An arginine, with its long arm and charged tip, stands out on the largely helical face of our target, the HPt domain-containing protein from Pseudorhodoferax sp. Leaf274. Leucines, serines and further arginines make up much of the surface nearby.

The target: MPVSFSLGLYRCVRDPALYMRLLMRFLTTRLTMPQDIHRLWSQGEQEEARRVVHSAISSLGTIGALPLADVARALHVAMSSDPAGVPAQLDAFTREHALAVAAIRQYVERQG

The starting design, a 70-residue minibinder: SEKIEKLIEGLREFAKNKPEDIKEFIEDLIESIKAKGDLELALKLVKNYADMLFDDDKKVLEYYIEKAEQ

Folding the sequences together gives this model.
């Protein structure tokens, strides 16, 4: 499952209103994240690309998007220690991001 | 209440040097803390978030949690 909603609710101390707000913020602030990272990296703004990935990891974990958080962590490490591996890790990130977005949209629609 | 306010202040200090989307995320947490008005629930929420952090960020947030608990 790309998102564990039960884990996300648990981490939000079973506050459904907070959890819904965090999911909506993900959809409004991180929708274009793979494209933004790809653009920054390909343009040579590698430190900024790494900062964008770094800033996301904890919030992804908090909402229960575990596979996405895992690939974000791997991408973050590759950006500093294995630049040749970044394209493959960015592909993995892009795939998991799309899955998380779809799952979150479906969950939000079902609540609403 | 005084400890809740100290925790909120610590969260805002933690957020000052973070990107805007993280500042907004932290304000969402603060709103939940204010709405509940329960120190034990507030600490649990912030500790859960701290567990998702790494490196110096985790240490800084844990410092603010400890200050609020004193």
């Amino acid at each position: 499952m790309p998102v564990s909603f039960s884990l996300g609710l648990y981490r939000c101390v079973r506050d459904p209103a907070l959890y819904m707000r965090l999911l909506m913020r993900f959809l409004t602030t991180r929708l274009t994240m793979p494209q933004d990272i790809h653009r920054l990296w390909s343009q040579g703004e590698q430190e900024e690309a790494r900062r964008v990935v770094h800033s996301a990891i904890s919030s992804l974990g908090t909402i229960g998007a575990l596979p996405l958080a895992d690939v974000a962590r791997a991408l973050h490490v590759a950006m500093s220690s294995d630049p040749a591996g970044v394209p493959a890790q960015l592909d993995a990130f892009t795939r998991e991001h799309a899955l998380a977005v779809a799952a979150i949209r479906q969950y939000v629609e079902r609540q609403g | 209440s005084e400890k809740i306010e100290k925790l909120i202040e610590g969260l805002r200090e933690f957020a000052k040097n973070k990107p805007e989307d993280i500042k907004e995320f932290i304000e969402d947490l603060i709103e939940s803390i204010k709405a509940k008005g329960d120190l034990e629930l507030a600490l649990k929420l912030v500790k859960n978030y701290a567990d998702m952090l790494f490196d110096d960020d985790k240490k800084v947030l844990e410092y603010y949690i400890e200050k609020a608990e004193q």

The binder meets this face mainly with its second and third helices and the loops beside them. Every mutation below is in the binder, and each variant is compared with the best design so far, the incumbent. All structures and effects on binding are computed, and none has been tested experimentally.

Q: What does Glu24Trp/Asp57Leu do?

A: Predicted affinity is much lower. Glu24, in helix 2, forms a salt bridge with the target's Arg25, while Asp57, in helix 4, only grazes the target's His54. The variant has no reliable bound structure. Losing the salt bridge is a plausible cause, but the two mutations cannot be separated.

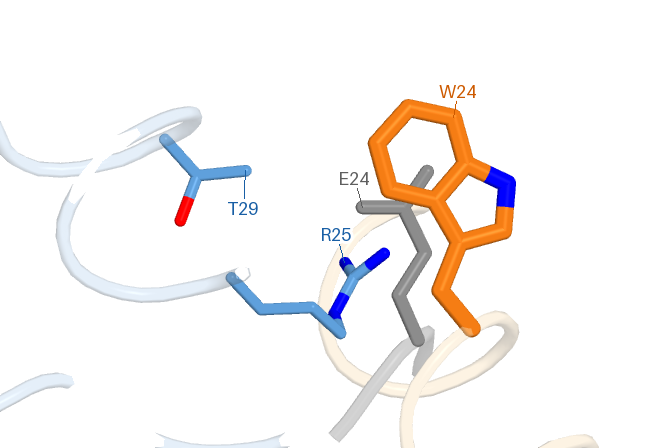
Glu24Trp near the target's Arg25 and Thr29, with the old side chain gray, the new one orange and target residues blue. Here and below, any dashes link polar atoms that lie close in one sampled model; the text counts only contacts that most of the models share.

Q: How does Leu45Pro fare?

A: It gives far lower predicted affinity, with no trustworthy pose. Leu45 reaches from helix 3 to the target's Cys12, Val13 and Leu18. Proline offers less hydrophobic reach and lacks the backbone NH a helix needs, so it probably harms both packing and fold.

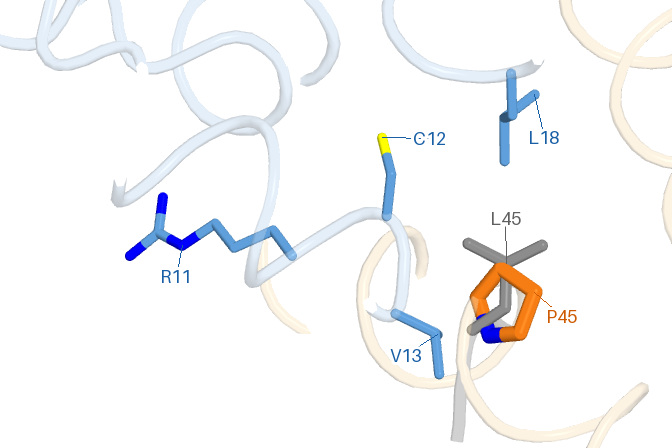
Leu45Pro beside the target's Cys12, Val13 and Leu18.

Q: What about Met52Glu, also in helix 3?

A: Predicted affinity is higher, and this becomes the incumbent. Met52 rests against the target's Arg11, Ser58 and Gly61. Glutamate keeps the contact with Ser58 and Gly61 and forms a salt bridge with Arg11. A polar tip on a similarly long arm seems to suit the arginine better.

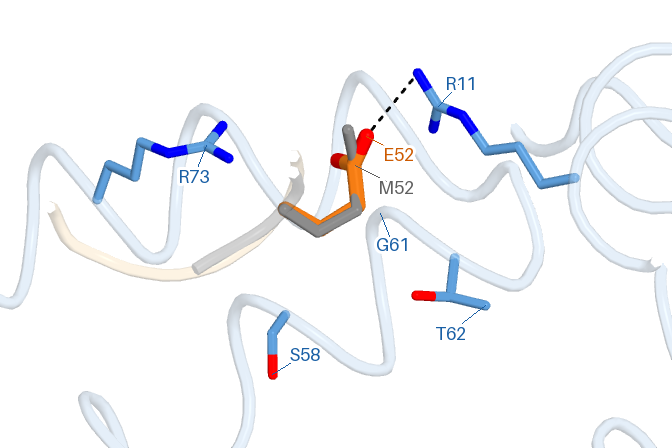
Met52Glu with the target's Arg11, Ser58 and Gly61.

Q: What comes of Glu31Ile/Lys36Arg in helix 2?

A: Predicted affinity rises, and both mutations are carried forward. Position 31 trades a salt bridge with the target's Arg21 for packing against it. Lys36 lies against the target's Asp15, whereas Arg36 donates a hydrogen bond to the backbone of Val13. This variant alone cannot divide the credit.

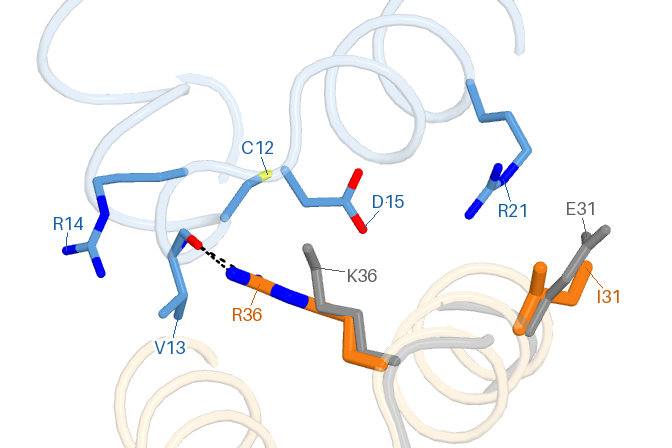
Glu31Ile/Lys36Arg with the target's Val13, Asp15 and Arg21.

Q: And Asp28Trp/Phe54Gln?

A: The variant is far lower in predicted affinity, and its placement is uncertain. Asp28, in helix 2, touches the target's Leu22 and pairs with Arg25. The binder's Phe54, in a loop, lies against the target's His54, Ile57, Arg73 and His76. Removing either the charge or the broad aromatic surface could be costly.

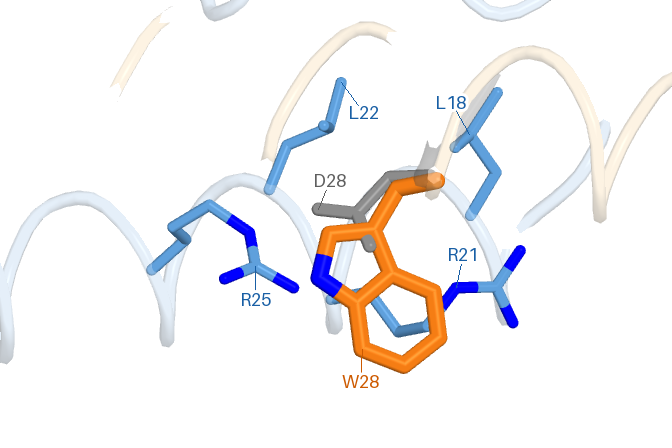
Asp28Trp, overlaid on the earlier design's pose, near the target's Leu22 and Arg25.

Q: Where does Asp21Thr/Phe54Thr land?

A: Well below the incumbent in predicted affinity, with no dependable pose. Threonine cannot reproduce the salt bridge from Asp21, in helix 2, to the target's Arg30, nor cover the area that Phe54 does. Both Phe54 replacements point to a need for its ring, though each comes with a second mutation.

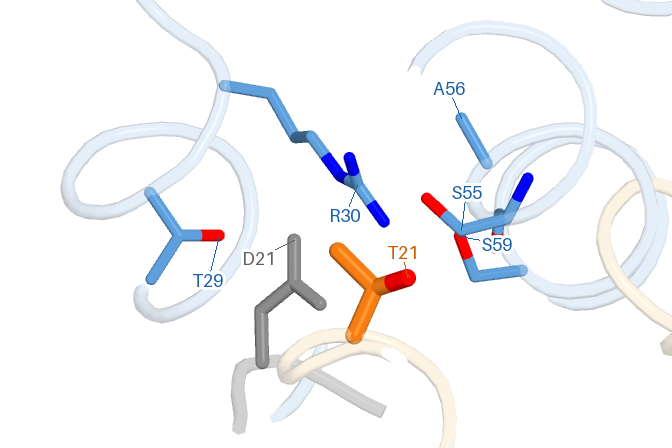
Asp21Thr, overlaid on the earlier design's pose, near the target's Thr29 and Arg30.

Q: What happens with Glu52Asp?

A: Predicted affinity drops sharply. Aspartate keeps the salt bridge to the target's Arg11 and the contact with Ser58 and Gly61, and even adds hydrogen bonds to Thr62. The binder's Asn48 gains a backbone hydrogen bond to Arg11, while its Leu53 leaves Ser58. These contacts do not readily explain the drop. The shorter side chain may force a less comfortable fit, and aspartate is also a poorer helix former.

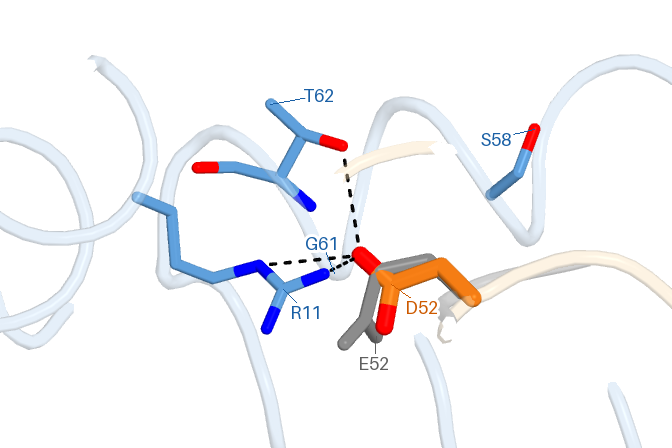
Glu52Asp with the target's Arg11, Ser58, Gly61 and Thr62.

Q: How does Asn48Ile/Leu53Tyr compare?

A: Its predicted affinity is much lower, and no clear binding mode emerges. Asn48, in helix 3, lies along the target's Arg11 and hydrogen bonds to its backbone, a bond isoleucine's side chain cannot make. Leu53, in the following loop, touches the target's Ser58, where tyrosine may be too bulky.

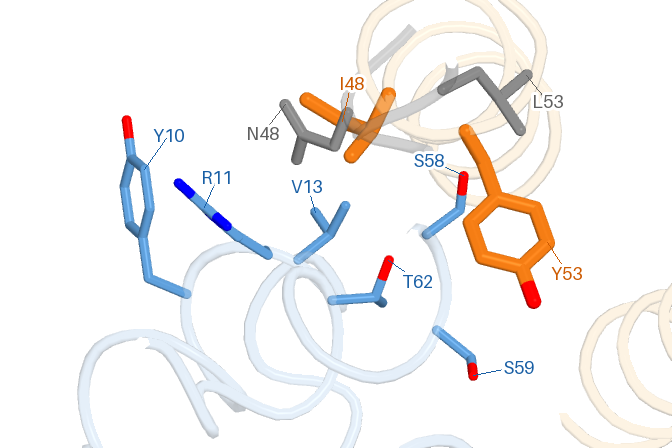
Asn48Ile/Leu53Tyr near the target's Arg11 and Ser58.

Q: What is the effect of Leu41Tyr/Tyr49Ser?

A: Predicted affinity falls steeply, and the complex cannot be modelled with confidence. In the incumbent, Leu41 touches the target's Val13 and Tyr49 touches Ser58. Enlarging one helix 3 residue while shrinking another could upset these contacts or the binder's own packing.

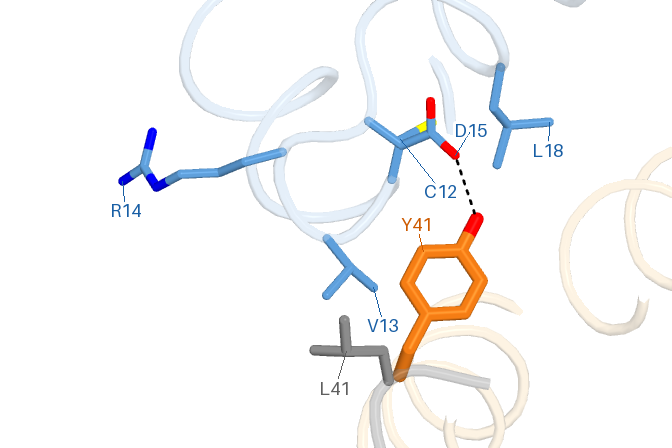
Leu41Tyr near the target's Cys12, Val13 and Leu18.

Q: What does Leu53Lys do?

A: It lowers predicted affinity by a wide margin. Lysine still touches the target's Ser58 and now hydrogen bonds to it, and the binder's Asp28 gains a salt bridge with Arg21. The contacts alone do not account for the result. Perhaps leucine's compact, nonpolar shape fits here in a way a charged chain cannot.

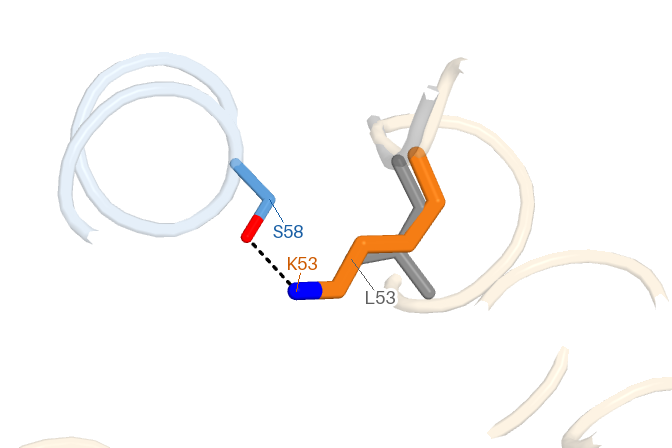
Leu53Lys beside the target's Ser58.

Q: What if Arg36Lys restores the original residue?

A: Predicted affinity is far lower. Lysine returns to the target's Asp15, and the hydrogen bond to the Val13 backbone disappears. This isolates the arginine's value in the incumbent. Both residues are positive, so the reach and hydrogen-bonding geometry of the guanidinium group are the likely difference.

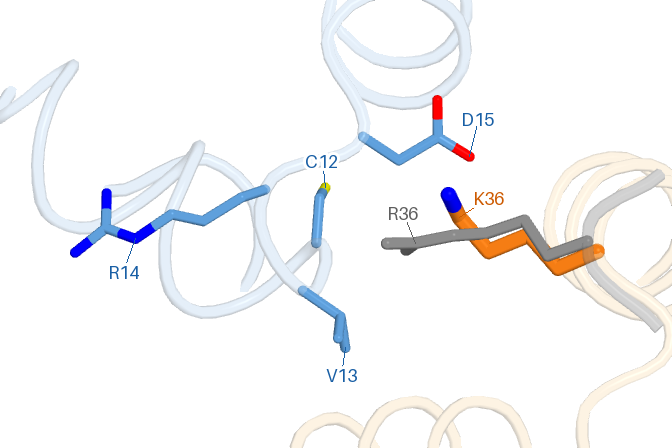
Arg36Lys with the target's Val13 and Asp15.

Q: How about Ile22Pro/Arg36Gln?

A: The pair brings a large fall in predicted affinity. Pro22 touches the target's Ser55, as Ile22 does, while Gln36 hydrogen bonds to Asp15 instead of the Val13 backbone. That echoes the lysine result, although proline in helix 2 may contribute too.

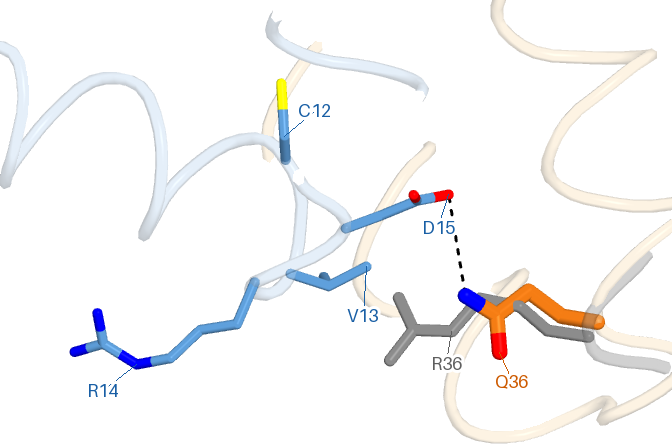
Arg36Gln with the target's Val13 and Asp15.

Q: What follows from Asn48Ile/Glu52Tyr?

A: Much lower predicted affinity, without a credible pose. Asn48's hydrogen bond to the target's Arg11 backbone and Glu52's salt bridge to its side chain are given up together. Tyrosine may also crowd the target's Ser58 and Gly61, but neither mutation can be blamed alone.

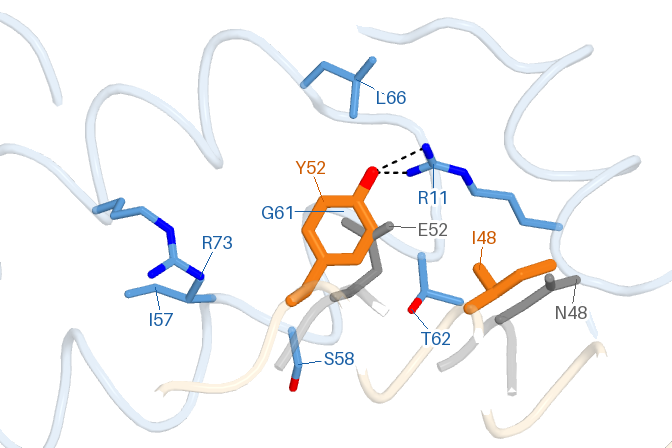
Asn48Ile/Glu52Tyr near the target's Arg11, Ser58 and Gly61.

Q: And Arg36Lys/Leu45Glu?

A: Predicted affinity is far below the incumbent's, and the binder's position is unresolved. Lys36 is already costly by itself, having lost the bond to the target's Val13. Glu45 would put a charge where leucine meets the target's nonpolar Cys12, Val13 and Leu18, probably an added penalty.

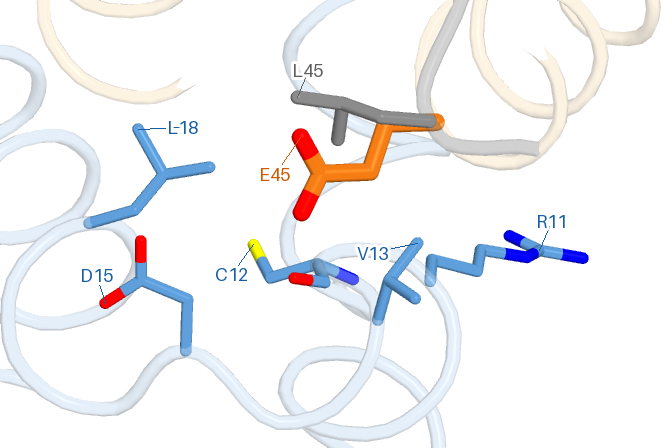
Leu45Glu, overlaid on the earlier design's pose, near the target's Cys12, Val13 and Leu18.

Q: How does Phe25Ile/Glu52Gln turn out?

A: It is much lower in predicted affinity. Phe25, in helix 2, spans the target's Leu22, Ser59 and Thr62, but isoleucine reaches only Leu22. Gln52 replaces the salt bridge to Arg11 with a hydrogen bond, and the binder's Leu53 leaves Ser58. New salt bridges from Asp28 to the target's Arg21 and from Arg36 to its Asp15 evidently do not compensate.

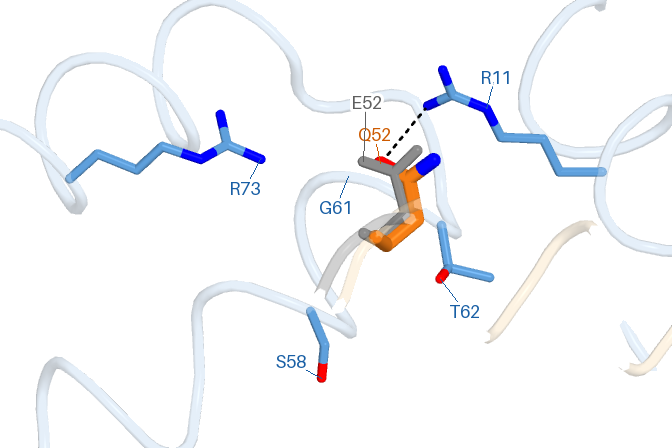
Glu52Gln with the target's Arg11, Ser58 and Gly61.

Q: What about Phe25Tyr alone?

A: Predicted affinity goes down markedly. Like isoleucine, tyrosine keeps the target's Leu22 but loses Ser59 and Thr62. The added hydroxyl may stop the ring from settling against them, which suggests a close fit for phenylalanine.

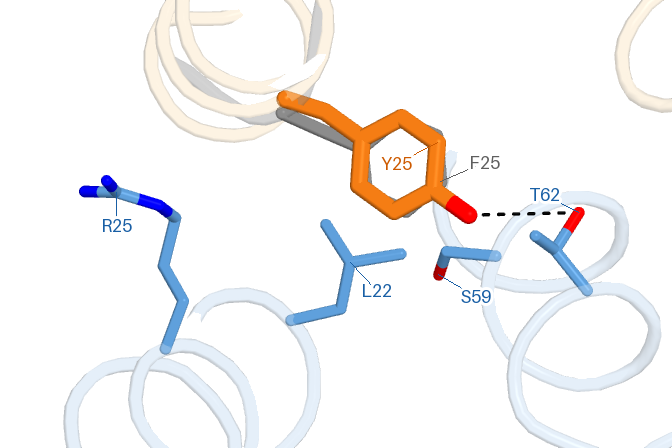
Phe25Tyr with the target's Leu22, Ser59 and Thr62.

Q: What does Ile22Thr/Glu52Gln do?

A: Predicted affinity is higher, and this variant takes over as the incumbent. Where Ile22 only touches the target's Ser55, threonine hydrogen bonds to its backbone. Gln52 hydrogen bonds to the target's Arg11 and still lies against Arg11, Ser58 and Gly61. Neither mutation is isolated, but position 52 evidently need not be charged, making Phe25Ile the likelier problem in the earlier Gln52 variant.

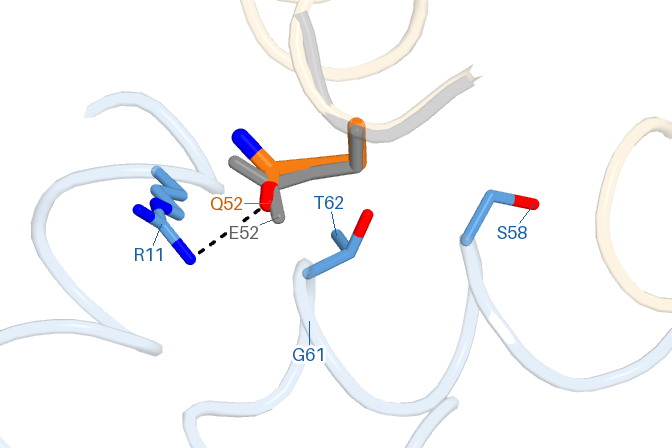
Glu52Gln among the target's Arg11, Ser58, Gly61 and Thr62.

The best design overall is therefore Ile22Thr/Glu31Ile/Lys36Arg/Met52Gln. Its predicted affinity is far higher than the starting design's, and its interface is modelled with confidence.

The final sequence: SEKIEKLIEGLREFAKNKPEDTKEFIEDLIISIKARGDLELALKLVKNYADQLFDDDKKVLEYYIEKAEQ

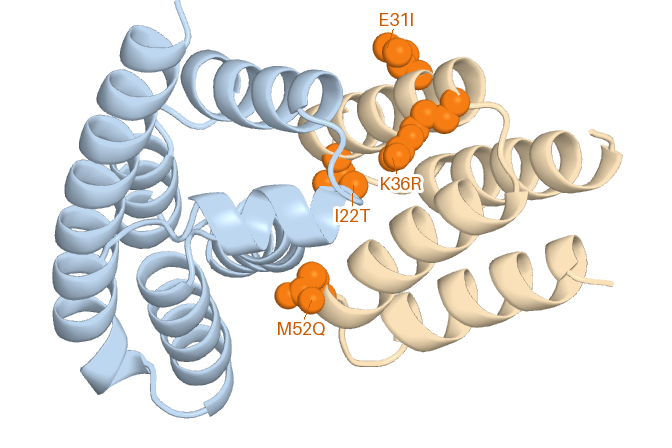
The final complex, with the target pale blue, the binder pale orange and side chains that differ from the start as orange spheres.

So what does this target want? The predictions favor a long, polar side chain at binder position 52, glutamine or glutamate, to engage the target's Arg11 while lying over Ser58 and Gly61. They favor arginine at 36, reaching the Val13 backbone. Close nonpolar packing matters too: Phe25 against the target's Leu22, Ser59 and Thr62, Leu45 against Cys12, Val13 and Leu18, and Leu53 against Ser58.

The evidence is less direct for positions changed only in pairs. There the predictions favor Thr22 at the target's Ser55, Ile31 against Arg21, Asn48 at the Arg11 backbone, and the Phe54 ring against His54, Ile57 and His76. They also support keeping Leu41 and Tyr49, along with the acidic Asp21, Glu24 and Asp28 facing the target's Arg30 and Arg25.

The models argue against proline in helix 3, a charge at 45 or 53, and even modest swaps such as Phe25Tyr, Arg36Lys and Glu52Asp. Extra hydrogen bonds and salt bridges do not reliably raise predicted affinity here, and they seem to help only when side-chain length and shape also fit.